# Side-chain changes in a nanobody against a Campylobacter DUF2018 protein

The target was a DUF2018 domain-containing protein from Campylobacter.

Target sequence: MDLQIQKCIDLLNRYKDELTYEQYKQNLSIIGNSAIEGMYLDEEDIFDLIRIDRGEDSEDIMNEKLRAWGVK

Starting nanobody, numbered sequentially along the chain: EVQLVESGGGLVQPGGSLRLSCAASGVTSSNNDMGWFRQAPGKGREFVATHLRFIGRPRTNYADSVKGRFTISRDNAGNSVYLQMNSLRAEDTAVYYCLFYRRGGLPEPESYEYWGQGTQVTVSS

Here is the predicted structure of the unmutated complex.
């Protein structure tokens, strides 16, 4: 088992009680599919998934990252 | 320590194409983003293109002035970024800089910016 994948799953599980079953399963699928493609998620990615599950707009989260680049 | 090596600059006629490359070494994680800025004579450094990773998926953004003409891409390992520049114009003349941005978060809260030395692109007939 890849240690980075397990770290992501462990972090996601800390928030499992806040998620619907469908949200949790989808987040697991995203973690797994990204790893198959060779793109391992990190802790920031897991927190972003939780923010989206809480109802935040993914475009707003993306705009925060672009603002750090100095892109407007 | 991340080090960046840019290449691919040069002299080209209007309407021509160039492909810039930036190779990052000393990278210890995949938790990073890369992109391109440029600085024309007498002007400030301006954003050109970025290749961000958002929840395992690439997201690209371009300055309006290059949209549709420039394409940013990244190799499978994620340590090199490329800028394909098509339909070049005189106003694209600048020193192009590669930026490597390590995202802040857990376990390291601070973000880090690394800039390349720059590569000159000159569009002139």
């Amino acid at each position: 088992m890849d240690l980075q994948i397990q770290k992501c799953i462990d972090l996601l599980n800390r928030y499992k009680d806040e998620l619907t079953y469908e949200q949790y399963k989808q987040n697991l699928s995203i973690i797994g599919n990204s790893a198959i493609e060779g793109m391992y998620l990190d802790e920031e990615d897991i927190f972003d998934l939780i923010r989206i599950d809480r109802g935040e707009d993914s475009e707003d989260i993306m705009n925060e990252k672009l603002r750090a680049w100095g892109v407007k | 320590e991340v080090q960046l090596v840019e290449s691919g600059g040069g002299l080209v006629q209007p309407g021509g194409s160039l492909r810039l490359s930036c190779a990052a070494s000393g990278v210890t994680s995949s938790n990073n983003d890369m992109g391109w800025f440029r600085q024309a004579p007498g002007k400030g450094r301006e954003f050109v293109a970025t290749h961000l990773r958002f929840i395992g998926r690439p997201r690209t953004n371009y300055a309006d002035s290059v949209k549709g003409r420039f394409t940013i891409s990244r190799d499978n390992a994620g340590n090199s970024v490329y800028l394909q520049m098509n339909s070049l114009r005189a106003e694209d003349t600048a020193v192009y800089y590669c930026l490597f941005y390590r995202r802040g978060g857990l376990p390291e809260p601070e973000s880090y910016e690394y800039w390349g030395q720059g590569t000159q692109v000159t569009v002139s007939s």

Nothing here was measured: all structures and outcomes are computational predictions.

## The binder surface around target Trp69

Trial 1 made the CDR1 change D33Y, and predicted binding was greatly reduced. Binder Asp33 had rested against target Trp69, but with tyrosine there the complex could no longer be modelled reliably. The ring may have been too large for the space beside the tryptophan.

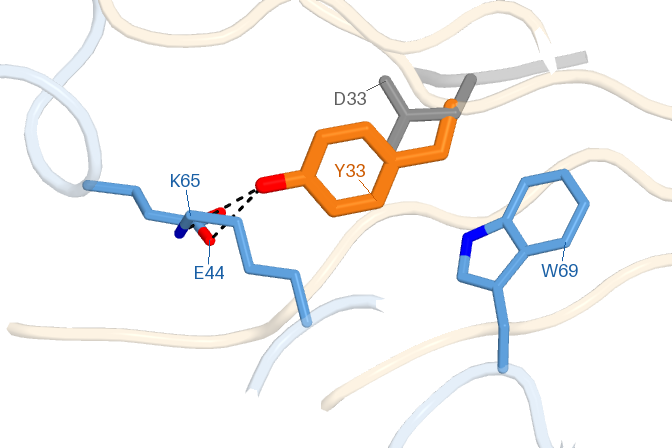
D33Y near target Glu44, Lys65 and Trp69, with the old side chain in gray, the new one in orange and target residues in blue. Each close-up shows one of several predicted models, with close polar atoms joined by dashes; the description keeps to bonds found in a majority of the models.

In trial 2, G35I with R103T gave a poorer predicted binder. Binder Ile35 reached target Trp69, while binder Asp33 and Thr50 lost their contacts with it. In CDR3, Arg103 had formed salt bridges to target Asp42, Glu44 and Asp45, which a short, neutral threonine could not replace. Either change could have contributed.

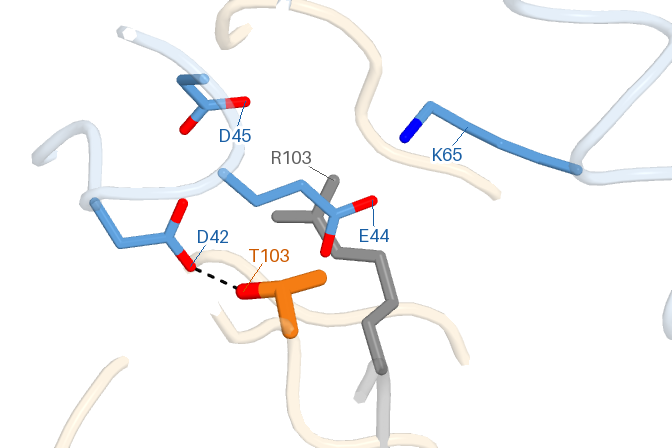
R103T beside target Asp42, Glu44, Asp45 and Lys65.

Trial 3 combined T50L and Y101W, leaving predicted binding essentially unchanged. Both binder positions, in CDR2 and CDR3 respectively, lay against target Trp69 before and after, while the binder's framework Phe37 lost that contact. The larger side chains apparently just redistributed the packing, and neither was kept.

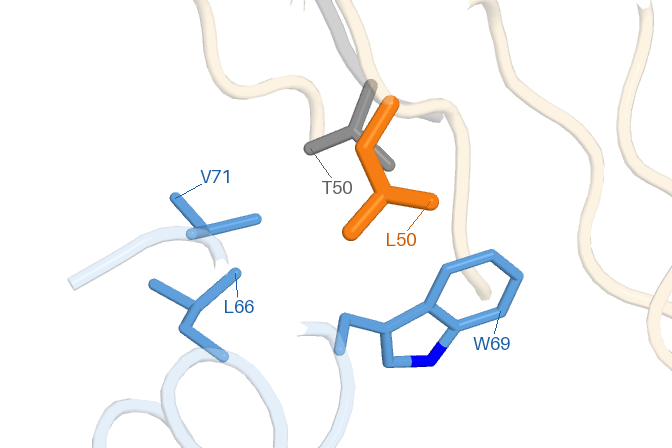
T50L near target Leu66, Trp69 and Val71.

With M34F in trial 4, computed binding stayed about level. Methionine and phenylalanine at this CDR1 position both only grazed target Trp69. Residue 34 usually points into a nanobody's core, which may explain the indifference. The starting sequence remained the best design so far.

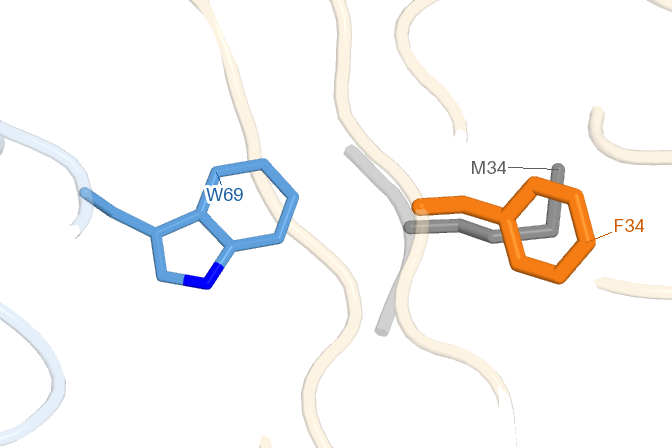
M34F and target Trp69.

Trial 5 introduced T50V and L106I, and the modelled interface improved. Binder Val50 kept the contact with target Trp69, and replacing threonine's hydroxyl with a methyl plausibly suited the aromatic surface. In CDR3, Leu106 had leaned on target Glu43 and Phe47, whereas Ile106 merely brushed target Gln4.

Elsewhere, the binder's own Phe47 gained contacts with target Trp69 and Gly70, and binder Leu52 reached target Lys65. The effects of the two changes could not be separated, and both were carried forward.

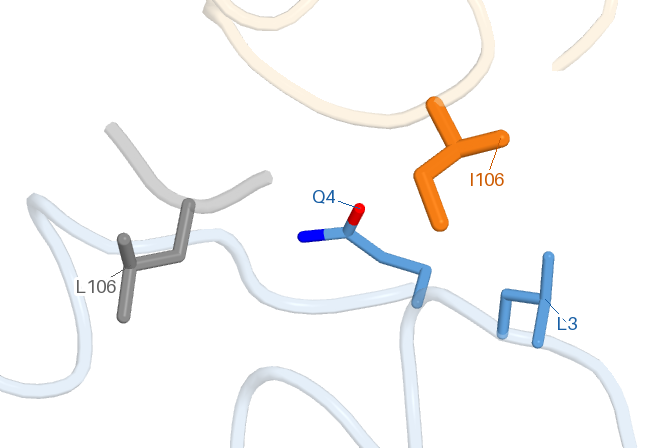
L106I near target Leu3 and Gln4, with the old binder superimposed on the new pose.

D33F and Y101W in trial 6 sent computed binding sharply down. Binder Phe33 contacted target Lys65 as well as Trp69, and binder Trp101 stayed against Trp69, but the newly gained contacts with target Gly70 and from binder Leu52 to Lys65 disappeared. Y101W had been tolerated alongside T50L, while D33Y had been damaging alone, so a ring at position 33 was the likelier problem.

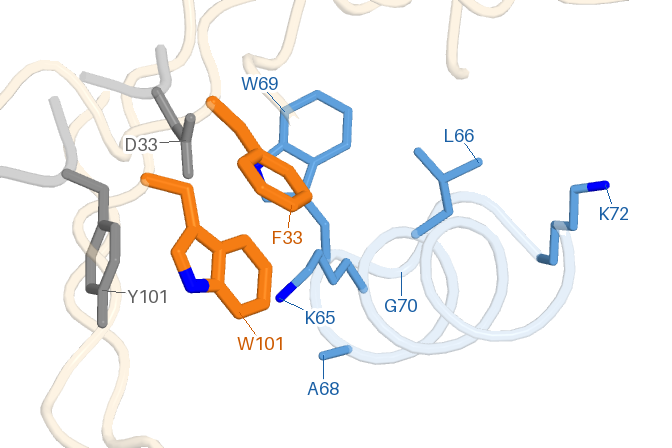
D33F and Y101W among target Lys65, Leu66, Ala68, Trp69, Gly70 and Lys72.

## CDR2, CDR3 and the target's 38–45 stretch

Trial 7 paired G56Y with Y101K, and predicted binding was reduced. In CDR2, Tyr56 reached target Ile30 and Leu41 and made a backbone hydrogen bond to target Asp45. Binder Lys101 stayed against target Trp69 and hydrogen-bonded to the backbone of target Ala68.

However, binder Ile55 lost its own backbone bond to Asp45, and binder Leu52 shifted from target Lys65 and Leu66 to Met62. Replacing the glycine may have disturbed the loop, though the lysine's share was unknown.

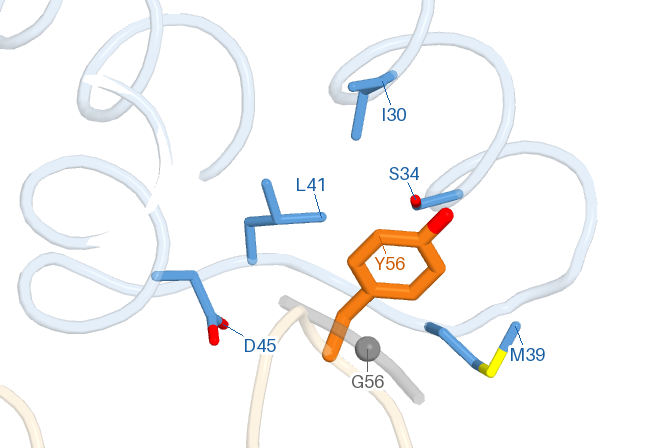
G56Y near target Ile30, Ser34, Met39, Leu41 and Asp45.

E113F, in trial 8, made no appreciable difference to predicted binding. Glu113 in CDR3 had formed a salt bridge with target Lys72, and the phenylalanine lay against target Trp69 instead. This looked like an even trade of a charge pair for aromatic contact, and it was not adopted here.

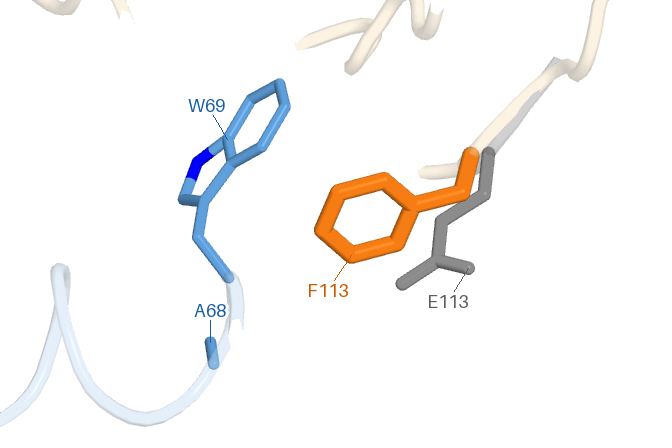
E113F beside target Ala68 and Trp69, with the old binder superimposed on the new pose.

The modelled interface deteriorated in trial 9, with R59F and G105N. Binder Phe59 touched target Met62 as the arginine had, and binder Asn105 added a hydrogen bond to target Gln4. Meanwhile, binder Phe47 came away from target Trp69 and Gly70, and binder Leu52 from Lys65. The new bond may not have made up for the lost packing.

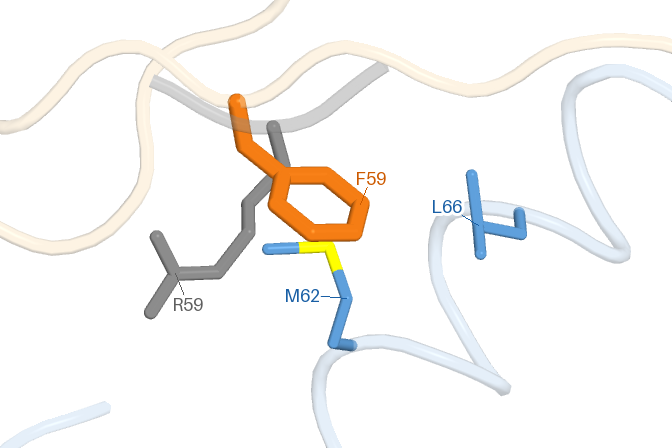
R59F near target Met62 and Leu66.

Trial 10 tried Y101R together with E113F and produced a better predicted binder. Binder Arg101 retained the contact with target Trp69 and added a salt bridge to target Glu44, despite lying near the positive charge of target Lys65. Binder Phe113 settled against target Ala68 and Trp69, and binder Arg53 gained a hydrogen bond to the backbone of target Tyr40.

Because E113F alone had been neutral, the gain pointed to Arg101, at least in combination with Phe113. Arginine can lie along an aromatic ring while pairing with a carboxylate, and the earlier Lys101 had formed no such bridge. Both changes joined the best design so far.

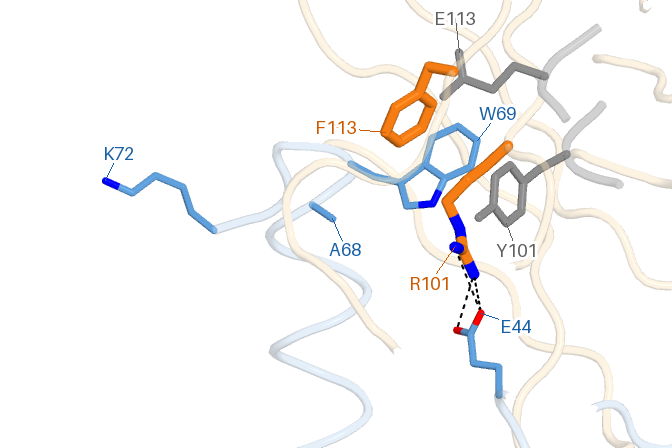
Y101R and E113F with target Glu44, Ala68, Trp69 and Lys72.

After R53F and G56K in trial 11, computed binding went down. Binder Arg53 had touched target Met39 and bonded to the Tyr40 backbone, while Phe53 made no stable contact. Binder Lys56 took over those interactions and added a salt bridge to target Asp45.

Yet binder Asn31 lost its hydrogen bond to Tyr40 and, as with Tyr56, binder Ile55 lost its backbone bond to Asp45. The repeat suggested that the loop needed glycine at 56, although neither replacement was tested alone.

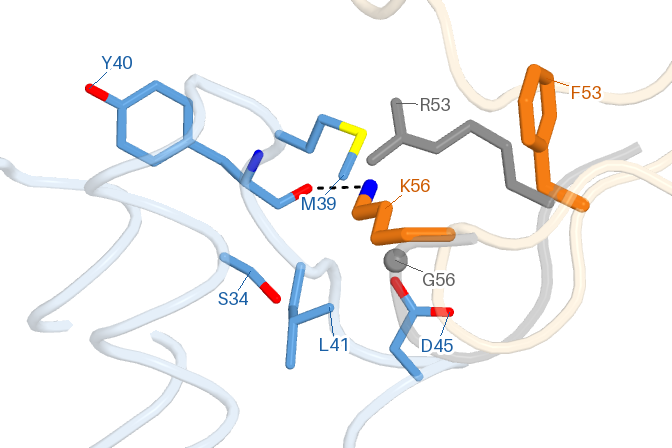
R53F and G56K near target Ser34, Met39, Tyr40, Leu41 and Asp45.

## CDR1 and its neighbours near target Trp69 and Met39

Trial 12 made the single change G35L, and predicted binding was improved. Binder Leu35 only skimmed target Trp69 and Val71, so direct contact explained little. Around it, binder Asn31 gained contact with target Met39 and a hydrogen bond to Asp45, and binder Leu52 met Trp69. Some contacts went too, including binder Phe37 with Trp69 and binder Arg53 with the Tyr40 backbone.

Leucine may have filled space within the binder and reseated the nearby loops. The earlier Ile35 had a different shape and came with the loss of Arg103, so it was not a clean comparison. G35L was kept.

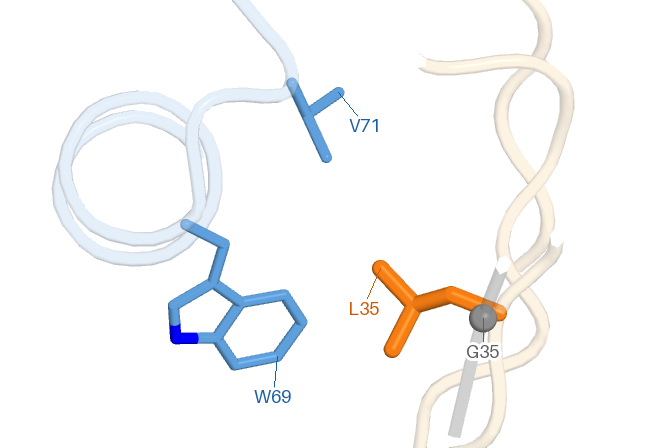
G35L near target Trp69 and Val71.

R53T and G104R made a poorer predicted binder in trial 13. The shorter binder Thr53 hardly reached target Met39, which Arg53 had rested against, and binder Asn31 also lost contact with that methionine. Binder position 104 found no stable partner as either glycine or arginine. Thinner coverage of Met39 was one plausible cause.

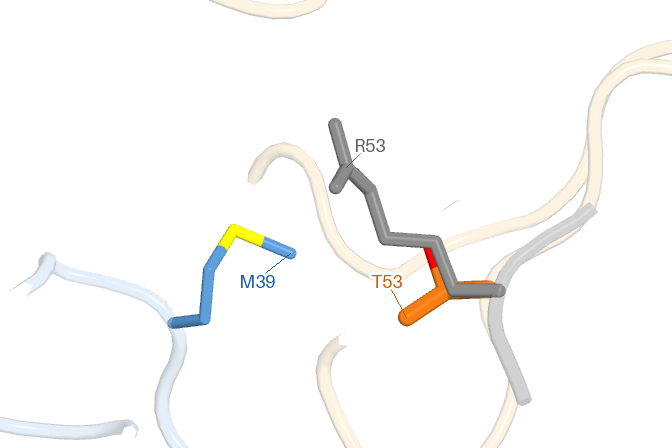
R53T and target Met39.

## The CDR3 tip and the target's acidic patch

Trial 14 removed a side chain with I106G, and computed binding held roughly steady. Binder Ile106 had only a glancing contact with target Glu43, and glycine had no lasting one, so this side chain seemed to contribute little by then. The best design so far retained isoleucine.

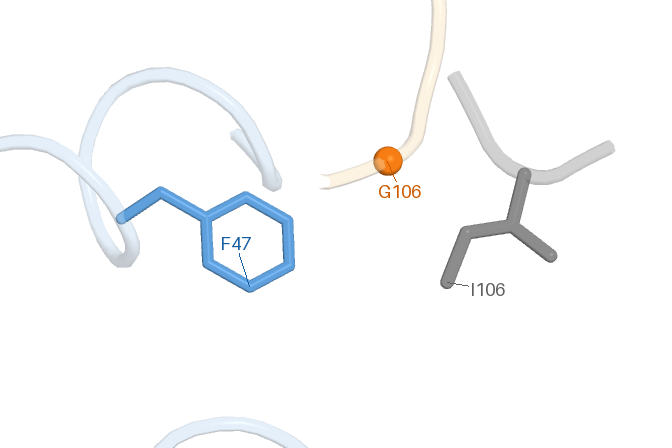
I106G near target Phe47, with the old binder superimposed on the new pose.

In trial 15, G104R and G105T reduced predicted binding. Binder Arg104 made a backbone hydrogen bond to target Glu44 but no salt bridge, and binder Thr105 brushed target Glu43 much as glycine had. The contacts did not explain the decline. Glycine permits backbone angles that other residues resist, so the loop may have been strained.

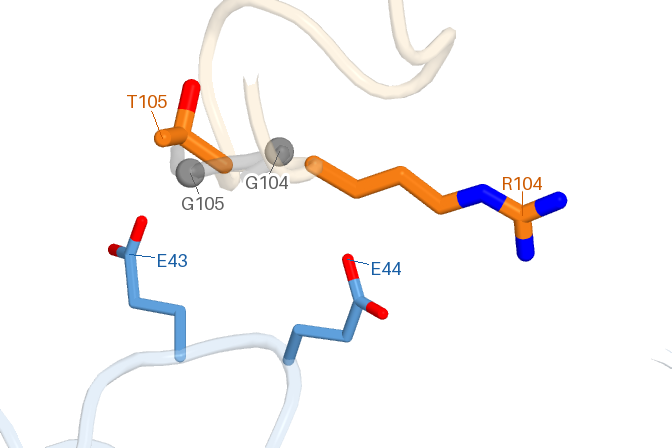
G104R and G105T beside target Glu43 and Glu44.

Trial 16 brought L52V and I106F, and the modelled interface deteriorated. Binder Phe106 spread across target Gln4, Lys7, Leu11, Asp42 and Glu43. In CDR2, Val52 kept target Met62 and Trp69 but fell short of Leu66, and binder Arg59 lost its contact with Met62. Extra surface at the edge may have counted for less than packing along this helix, though the changes were not separated.

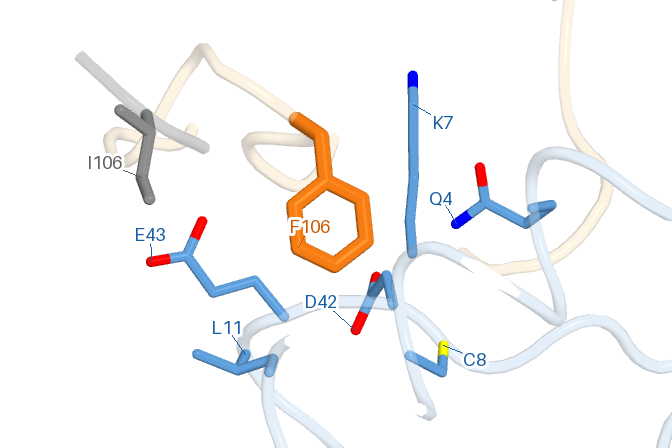
I106F against target Gln4, Lys7, Cys8, Leu11, Asp42 and Glu43.

With R59Y and R103L in trial 17, computed binding fell steeply. Binder Tyr59 preserved the contact with target Met62. Binder Leu103 touched target Glu44 but could not reproduce arginine's salt bridges to Asp42 and Asp45. Binder Asn31 also let go of target Met39 and Asp45, and binder Val50 of Trp69. Together with the R103T result, this suggested that the acidic patch needed a positive partner at 103, although neither trial isolated it.

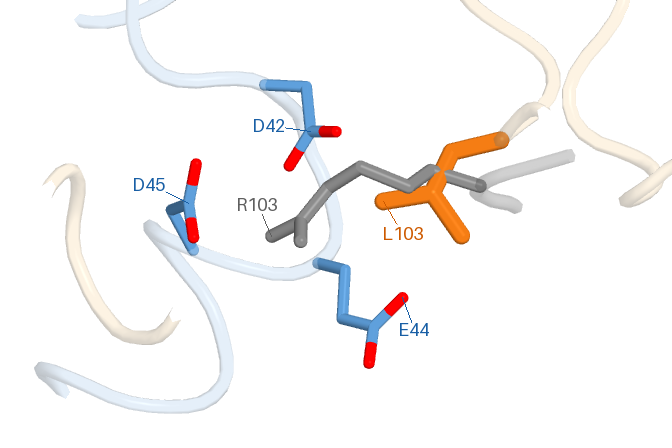
R103L beside target Asp42, Glu44 and Asp45.

## The end of CDR3 against target Trp69

Trial 18, S111G with F113Y, yielded a much poorer predicted binder. Binder Ser111 had been in slight contact with target Trp69 and glycine had none, while binder Tyr113 stayed against the tryptophan. Farther away, binder Asn31 lost target Met39 and its hydrogen bond to the Tyr40 backbone. A looser loop or an awkwardly placed hydroxyl may have shifted the binder, but the local contacts hardly explained so large a drop.

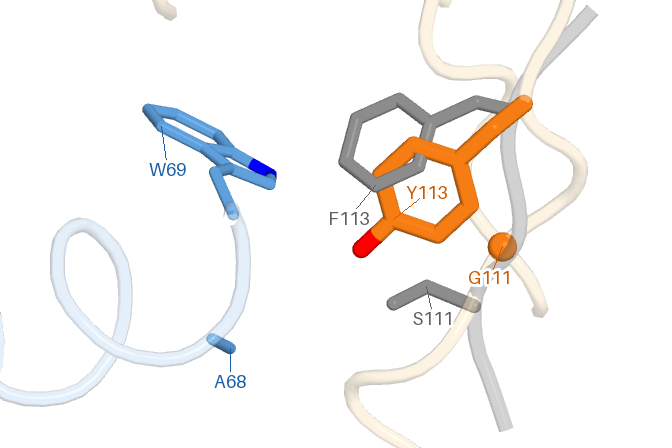
S111G and F113Y near target Ala68 and Trp69.

Trial 19 combined R57I and F113L, and predicted binding was greatly reduced. Binder position 57 had no stable target contact before or after, and binder Leu113 still lay against target Trp69. The contacts left this result unexplained. Leucine may have fitted the tryptophan less well, or isoleucine may have altered the CDR2 loop.

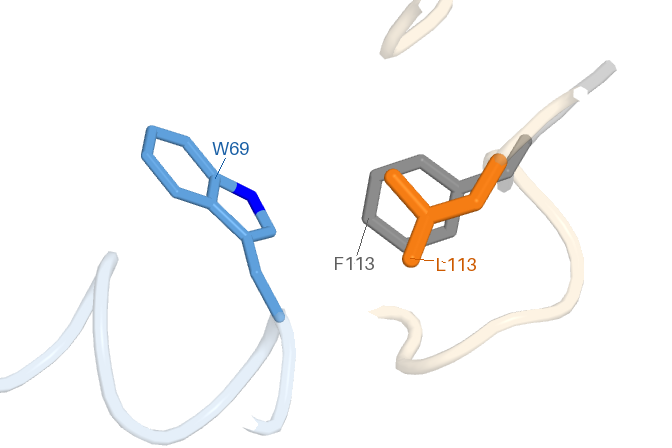
F113L and target Trp69.

## What the predictions favor against this target

The best design overall came from trial 12 and carried G35L, T50V, Y101R, L106I and E113F. It was a far better predicted binder than the start, with a confidently modelled interface.

Final sequence: EVQLVESGGGLVQPGGSLRLSCAASGVTSSNNDMLWFRQAPGKGREFVAVHLRFIGRPRTNYADSVKGRFTISRDNAGNSVYLQMNSLRAEDTAVYYCLFRRRGGIPEPESYFYWGQGTQVTVSS

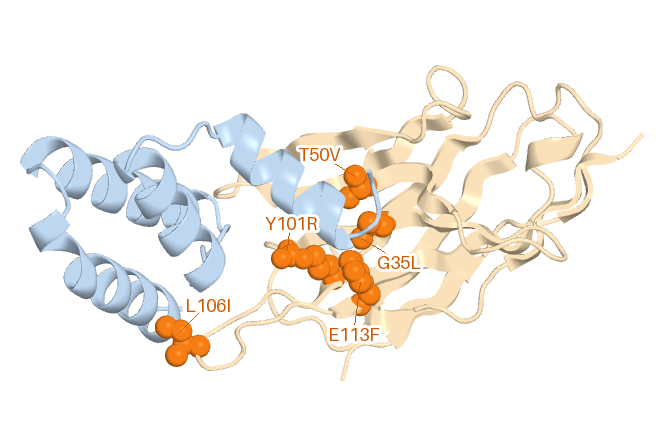
The whole final complex, with the target in pale blue, the binder in pale orange and side chains that differ from the start as orange spheres.

The predictions favored a close fit around target Trp69, supplied by binder Asp33, Val50, Leu52, Arg101 and Phe113, with Leu35 nearby. Position 33 fared best left small, and extra bulk at 50 and 101 together brought nothing.

The target's acidic patch was best met by arginines, with binder Arg101 pairing with Glu44 and Arg103 with Asp42 and Asp45. Along the target helices, hydrophobic CDR2 residues carried the contact: binder Leu52 against Met62 and Leu66, Phe54 against Asp48, Ile52, Ser58, Ile61, Met62 and Lys65, and Ile55 against Asp48 and Leu49. Phe54 and Ile55 were never varied, so their importance was inferred from the structure alone. At the target's 38–40 loop, binder Ser30 and Asn31 supplied hydrogen bonds to the backbone, and Arg53 covered Met39.

The predictions argued most directly against an aromatic ring at binder position 33. On the weaker evidence of paired changes, they also favored keeping glycine at 56, 104 and 105, arginine at 53, 59 and 103, leucine at 52, and phenylalanine over tyrosine or leucine at 113. New contacts at the rim did not improve predicted binding when they came with disruption of the CDR2 packing or backbone hydrogen bond.